The starting design was a 71-residue helical minibinder, modelled against a HIT family protein from Oscillospiraceae.

Target sequence: MKSAEPCMYCQEDNRLCELMLKVAKLDTSTVYLYRETSYPGRCVLAVNRHVHKLTELSEEERNGLFREVTLVAGAIISLYGPQHMNYLILGDKSPHLHVHLVPKYQDGKDWGSVFQMMPSPSKFLEDQEYSRQIALLRQELMGS

Starting binder sequence: QISPELVPLMAPKVKRQLELRAAAAGGGFSPKSQEIFNRIENEPEEYFQELARKDPEAFRRLARFAKRRYQ

Predicted structure:
Amino acid sequence: MKSAEPCMYCQEDNRLCELMLKVAKLDTSTVYLYRETSYPGRCVLAVNRHVHKLTELSEEERNGLFREVTLVAGAIISLYGPQHMNYLILGDKSPHLHVHLVPKYQDGKDWGSVFQMMPSPSKFLEDQEYSRQIALLRQELMGS
Amino acid sequence: QISPELVPLMAPKVKRQLELRAAAAGGGFSPKSQEIFNRIENEPEEYFQELARKDPEAFRRLARFAKRRYQ
């Protein structure tokens, strides 16, 4: 009942901005670059409508979401060159339907095991570097 | 044994990937990334021939990405 008013994805408020930065709004979802950078290139796609479960999506929304997941994963692969992508849908604490796209590198953190949702210690970049990565992601999404 | 036109396409792409990863990790190449960057700078054909032998799937993936802009 009370989740809609405090939903950070719907409000796009400071809670969301402290975790991730908007890259682009697509037809079905909005793409964010995650601020914590232990897995370089990690993004989140949040469905544009406030729904909690995959089963609440129309067929068109399901197809659109996974088309966009594939499009964004392709951009990440092209820009960062990960050896494998991990994909995760949770929602226990933040139920607005969203997908984590987590690049994994053979010489990087947690190769061969489950990625950490919020790594400790956390790693962050200067604002200028986030802006540069966002610009590259936008360019790759448009030029694909 | 690899197409000679692929190296000029793959080399800059891999270098840009390594640079972006280093920046996104907070600056500086990992030792492995630095090694790969230096190999591509000094002996790119040998590096990619070796990649094709030792990790054919990684090579094919890079070749497909490089060719997308070739057309």

All structures here were predicted, and every effect on binding was a computational judgement of the modelled interface, with nothing measured.

The binder's first helix lay across the end of a target helix, I77 to Y80. Binder K13 hydrogen-bonded to target S78, while Q17 bonded to the backbone of I77 and S78. Binder L20 rested against L79, Y80, Q133 and L136, and R21 bonded to the Y80 backbone and leaned on Y105. Farther along, binder A24 sat against P40, and the backbones of A24 and A25 bonded to target T37 and K123, respectively. Binder S30 and K32 met target D107, and F65, on the fourth helix, lay against target I77.

The first mutant, Q17K+R68W, was a far poorer predicted binder than the start. Binder Q17 had bonded to the target backbone, whereas R68 had only grazed S78 and E140. Lysine replaced a neutral amide with a charge beside the largely nonpolar L79 and Y80, and tryptophan added a bulky ring at the edge. Either could have interfered, but the mutant could not be placed reliably on the target, and the starting sequence remained the working design.

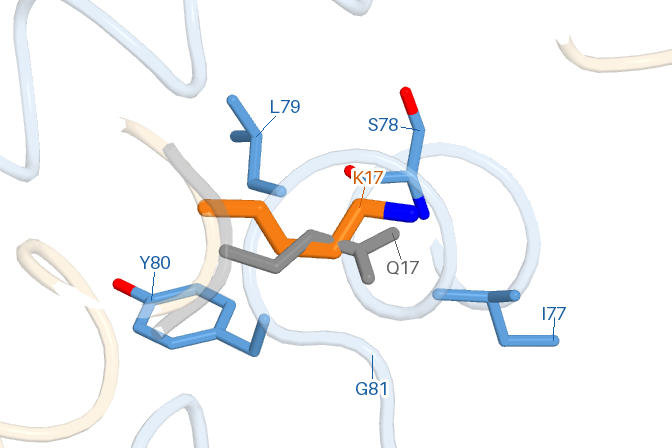
Binder Q17K beside target I77 to G81, with the old side chain in gray, the new one in orange and target residues in blue. Here and below, any dashes link polar atoms that lie close in one sampled model; the discussion ignores those that don't recur across predictions.

R21H+A24L also gave a far poorer predicted binder, with no dependable pose. Histidine is much shorter than arginine and may have been unable to reach the backbone of target Y80. Leucine needed more room than alanine where the binder helix passed close to T37 and P40. The pair could not show which substitution mattered more, and both were dropped.

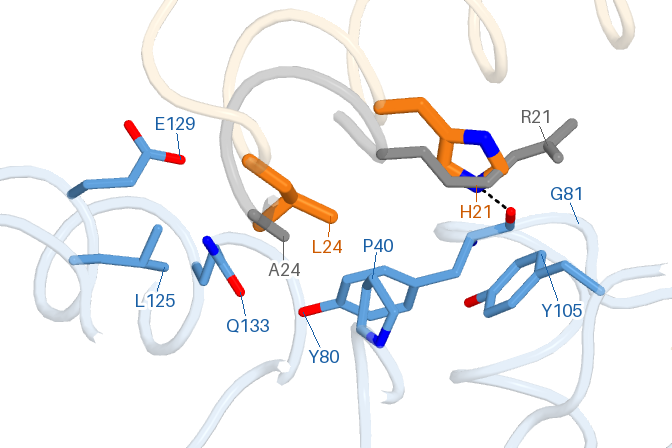
Binder R21H and A24L among target residues including P40, Y80, Y105 and Q133.

L20F+A23N+S33R+F65V was likewise a far poorer predicted binder and was discarded. Phenylalanine at binder position 20 may have crowded the patch formed by target L79, Y80, Q133 and L136, while valine at 65 removed the ring that had lain on I77. Binder A23 and S33 had made only glancing contact. With no trustworthy pose, the loss could not be assigned to any one substitution.

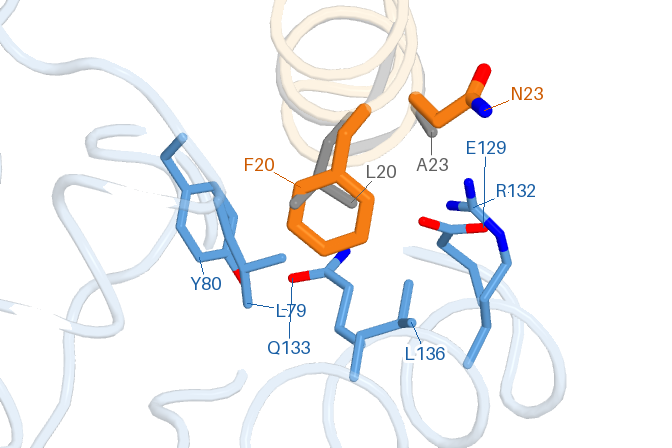
Binder L20F and A23N near target L79, Y80, E129, R132, Q133 and L136.

E57G was neither a better nor a poorer predicted binder. Neither residue at this position in the fourth helix made lasting contact with the target. Glycine tends to destabilize helices, but no cost was apparent here. The working design kept E57.

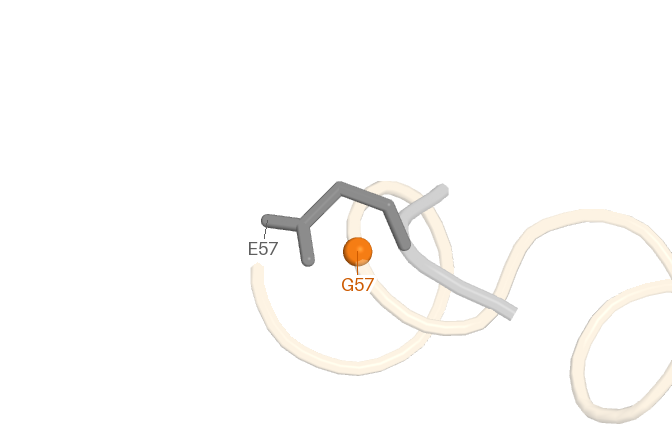
Binder E57G, with no target residue close enough to be drawn.

R61Q made a better predicted binder and became the working design. Arginine and glutamine both merely brushed target I77, so the local contacts did not explain the gain. A shorter, uncharged side chain may have let the helices settle more comfortably, since binder K13 now lay against target S78 and bonded to its backbone.

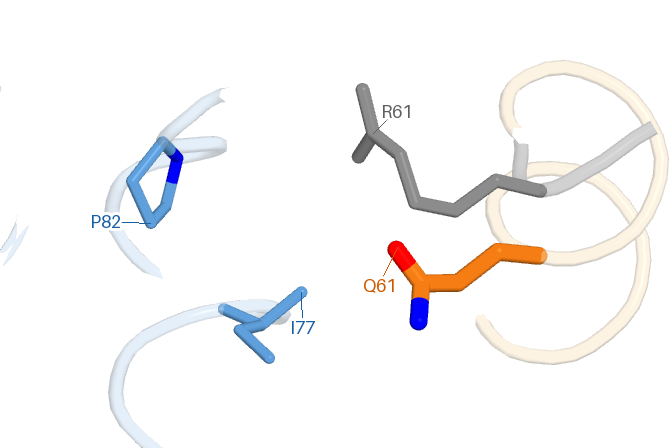
Binder R61Q near target I77 and P82.

Adding Q17I+L20V produced a better predicted binder again, and both substitutions were carried forward. Binder I17 gave up the glutamine's hydrogen bonds to the target backbone and rested on Y80. V20 kept Y80 and L136 but no longer reached L79 or Q133. Elsewhere, binder A24 came against Y80, while K13 eased away from S78. The interface thus improved despite losing contacts, perhaps because compact nonpolar side chains fitted closely around the tyrosine and cost less to remove from water than an amide. The separate contributions of the two substitutions remained unknown.

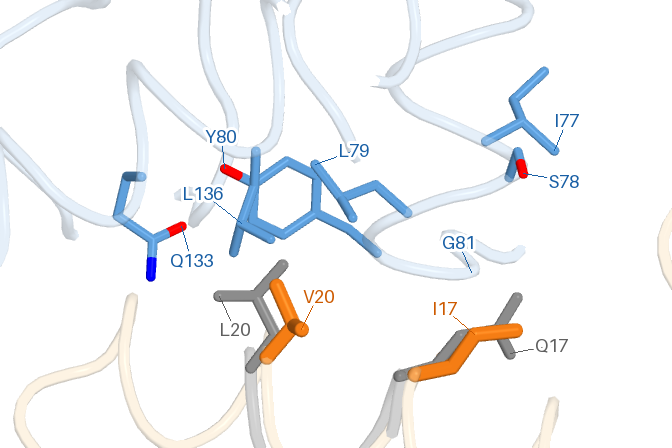
Binder Q17I and L20V against target I77 to G81, Q133 and L136.

K13L+S30T+E57G+F65V was about as good a predicted binder as the working design and was not adopted. Binder L13 could not reproduce the lysine's hydrogen bonds to target S78, and V65 touched S78 but lost I77. T30 preserved the serine's bond to D107 and added some packing there, while position 57 stayed clear of the target. The K13 bonds therefore seemed dispensable, although gains and losses might have cancelled.

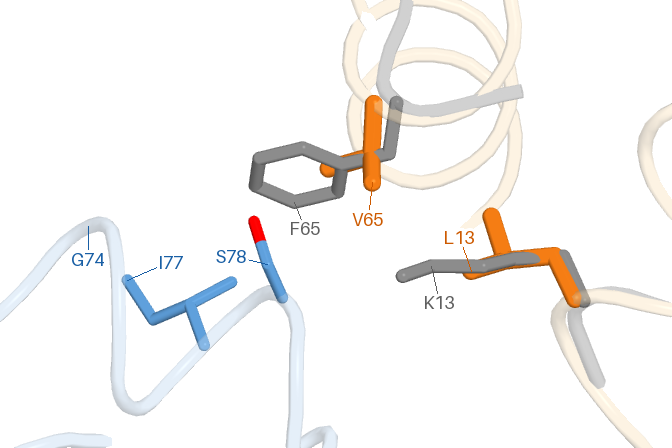
Binder K13L and F65V near target G74, I77 and S78.

F65V alone was also an essentially unchanged predicted binder. The smaller side chain again kept target S78 and let go of I77, while binder I17 picked up G81. An aromatic ring was apparently unnecessary here, which suggested that the earlier loss with L20F+A23N+S33R+F65V had come from its other substitutions. For now, F65 stayed.

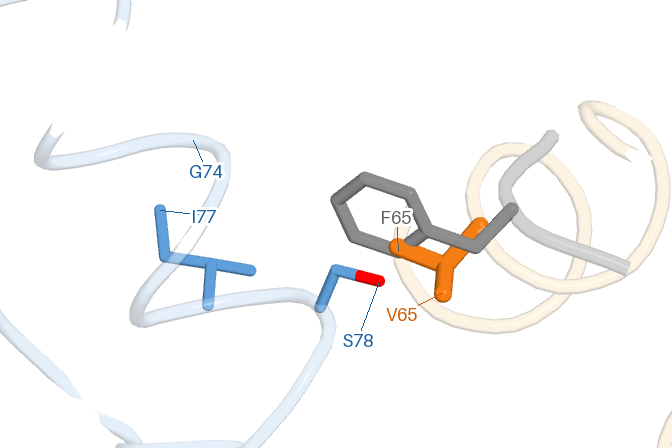
Binder F65V beside target G74, I77 and S78.

R69K yielded an equivalent predicted binder and was set aside. The exchange preserved a positive charge on the fourth helix, and neither side chain engaged the target consistently in these models.

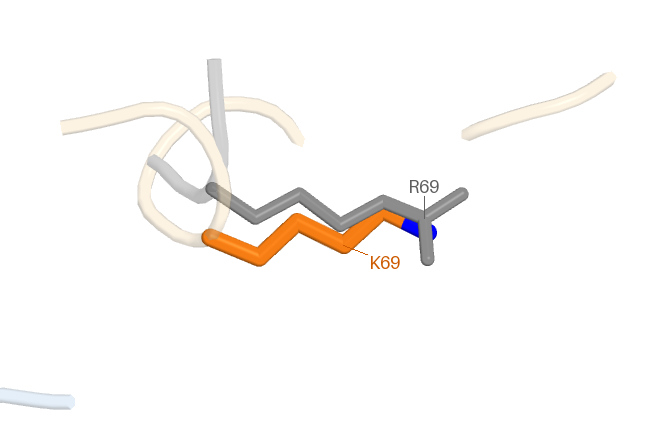
Binder R69K, with no target residue near enough to appear.

With R21E, the design became a far poorer predicted binder, and the arginine was retained. Binder R21 had been bonding to the backbone of target Y80 and G81 while lying against Y105. Arginine can donate hydrogen bonds to backbone carbonyl oxygens, but glutamate is shorter, cannot donate when ionized, and would bring negative charge toward those oxygens. No reliable pose emerged after this single substitution, marking R21 as a likely anchor.

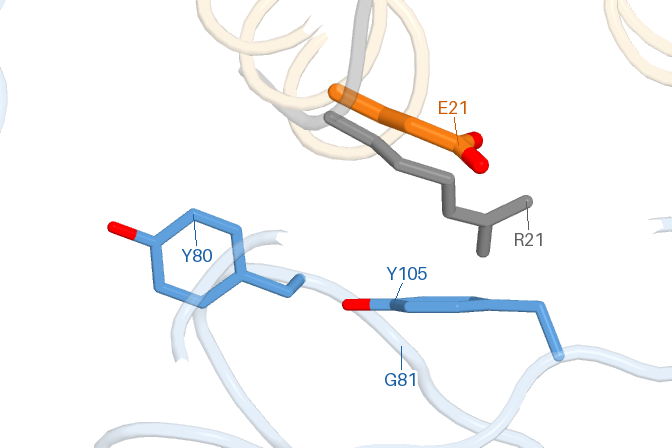
Binder R21E, laid onto the earlier design's pose, with target Y80, G81 and Y105.

A58Y was a better predicted binder and joined the working design. Alanine at this position in the fourth helix had made no persistent contact. Tyrosine spanned the gap, laying its ring against target G81 and Q83 and hydrogen-bonding to the G81 backbone. Glycine leaves the main chain exposed, which probably suited a flat ring with a polar tip. The neighbouring interface tightened as well: binder Q61 bonded to the backbone of P82, I17 met G81, and F65 reached G74.

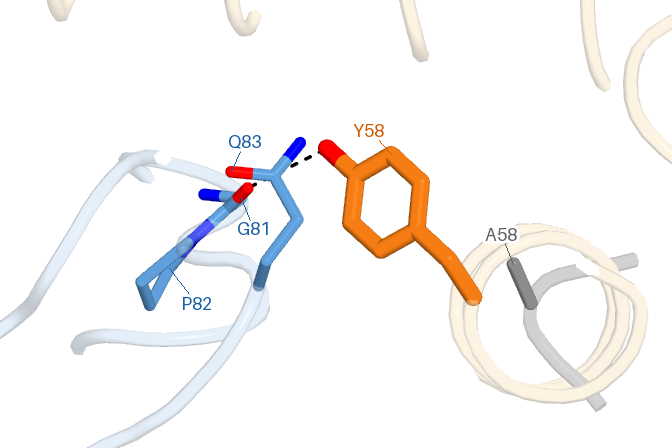
Binder A58Y beside target G81, P82 and Q83.

I2V+K13A+D55N+F65V gave a better predicted binder, and all four substitutions were kept. Binder A13 abandoned the contacts with target S78, and V65 retained S78 while releasing G74 and I77. Position 2 remained away from the target, and N55, like the aspartate before it, only skimmed Q106. The new contacts arose elsewhere, as binder V20 reached L79 and Y58 bonded to Q83. Trimming peripheral side chains may have let the central ones seat better, but no single substitution could be credited, and F65V by itself had been neutral in an earlier background.

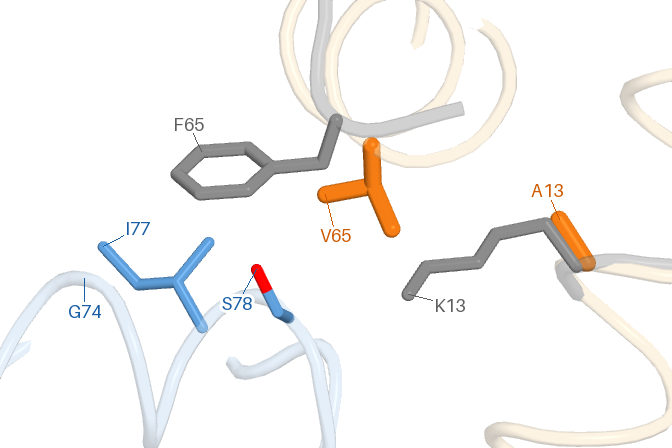
Binder K13A and F65V near target G74, I77 and S78.

R21V+A25T+G26W+Y58T proved a far poorer predicted binder and was rejected. Binder V21 touched target Y80 but could not supply the arginine's backbone bonds or its contact with Y105. T58 fell short of G81 and Q83, and A24 lost its packing against P40, Y80 and Q133. T25 remained marginal, and a new contact between W26 and target K123 did not make up the difference. Losing both R21 and Y58 was the likeliest cause, given their earlier single substitutions.

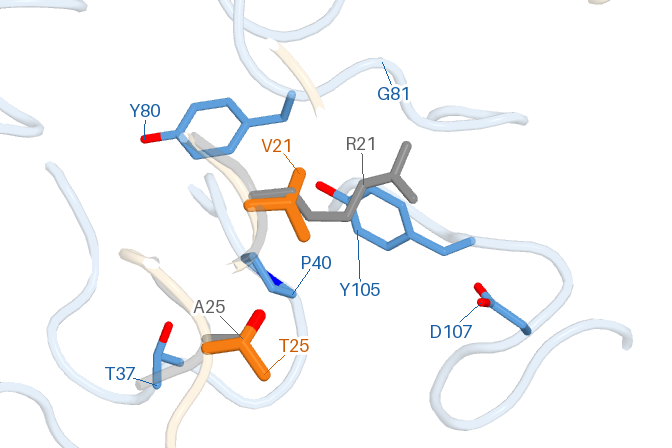
Binder R21V and A25T among target residues including T37, P40, Y80, G81 and Y105.

E45Q was no better or poorer as a predicted binder, so E45 stayed. The position lay on the binder's third helix, without steady target contact before or after, and its charge seemed to matter little.

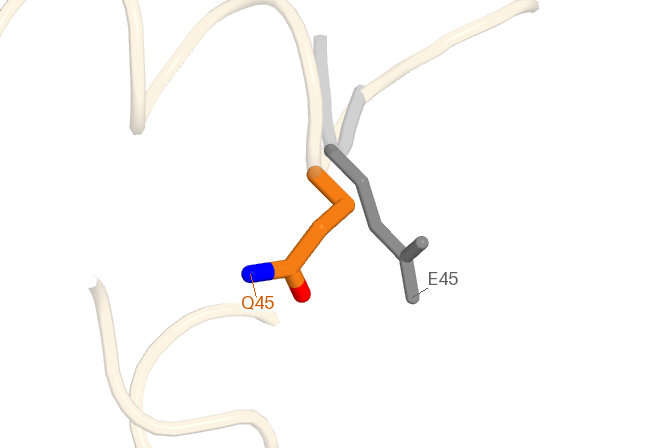
Binder E45Q, with no target residue within drawing range.

A far poorer predicted binder resulted from A24R, which was not kept. Arginine still touched target P40, Y80 and Q133, but the hydrogen bond from the binder backbone to T37 disappeared. The long side chain probably prevented the close approach that alanine allowed.

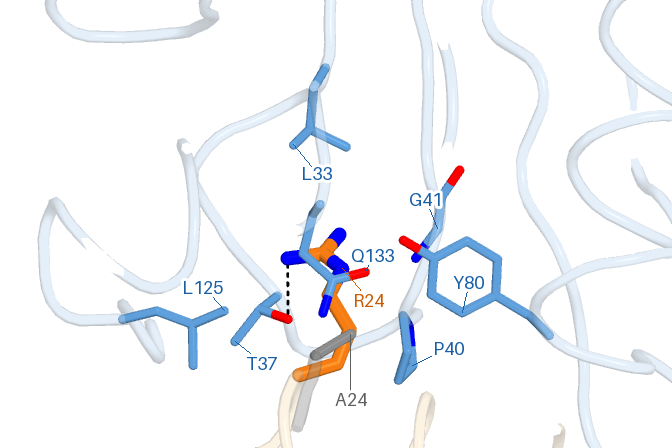
Binder A24R among target residues including T37, P40, Y80, L125 and Q133.

A24D, too, was a far poorer predicted binder and was dropped. Aspartate lost both the backbone bond to target T37 and the snug packing, making only faint contact with T37, P40 and L125. Binder V20 slipped off L136 while A23 met E129, suggesting that the helix had shifted. Burying a charge was probably costly, but opposite charges had both fared badly here, as had the mutant containing leucine, so limited space was the simplest common explanation.

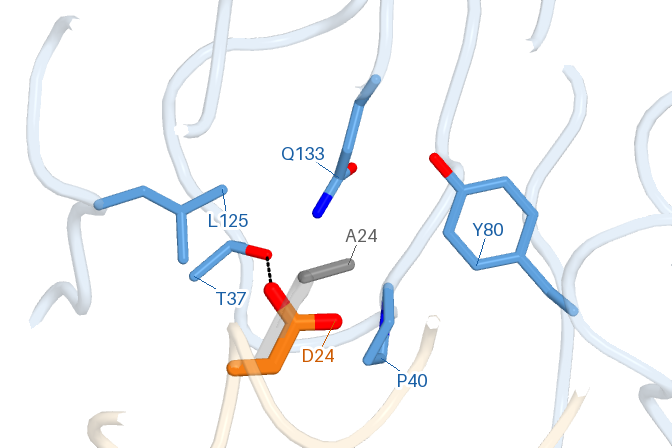
Binder A24D near target T37, P40, Y80, L125 and Q133.

The best design overall carried I2V+K13A+Q17I+L20V+D55N+A58Y+R61Q+F65V and was a far better predicted binder than the start, with a confidently modelled interface.

Final binder sequence: QVSPELVPLMAPAVKRILEVRAAAAGGGFSPKSQEIFNRIENEPEEYFQELARKNPEYFRQLARVAKRRYQ

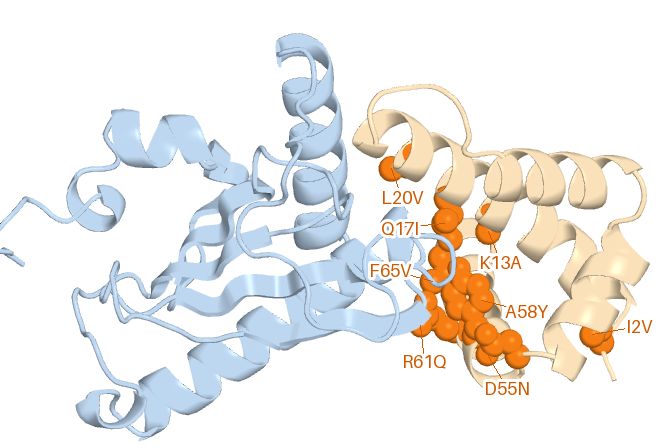
The final complex, with the target in pale blue, the binder in pale orange and side chains that differ from the start as orange spheres.

For this target, the predictions favored a close fit around Y80 together with hydrogen bonds to the exposed backbone from Y80 to P82. On the binder's first helix, that meant compact nonpolar side chains at 17 and 20, covering target L79, Y80, G81 and L136. It also meant arginine at 21, reaching the Y80 and G81 backbone, and alanine at 24, small enough to nestle against P40 and let the main chain bond to T37. On the fourth helix, the predictions favored tyrosine at 58 against G81 and Q83, and neutral glutamine at 61 beside I77 and P82.

The edges were more forgiving, and neither lysine at binder position 13 nor a ring at 65 was needed. In the final model, binder K32 touched target D107, R68 bonded to S78, and R69 formed a salt bridge with E140, though the value of these contacts was not established. The changes to avoid, by these predictions, were replacing R21 and putting bulk or charge at 24. Lysine at 17, phenylalanine at 20 and tryptophan at 68 were also suspect, but had been tried only alongside other substitutions.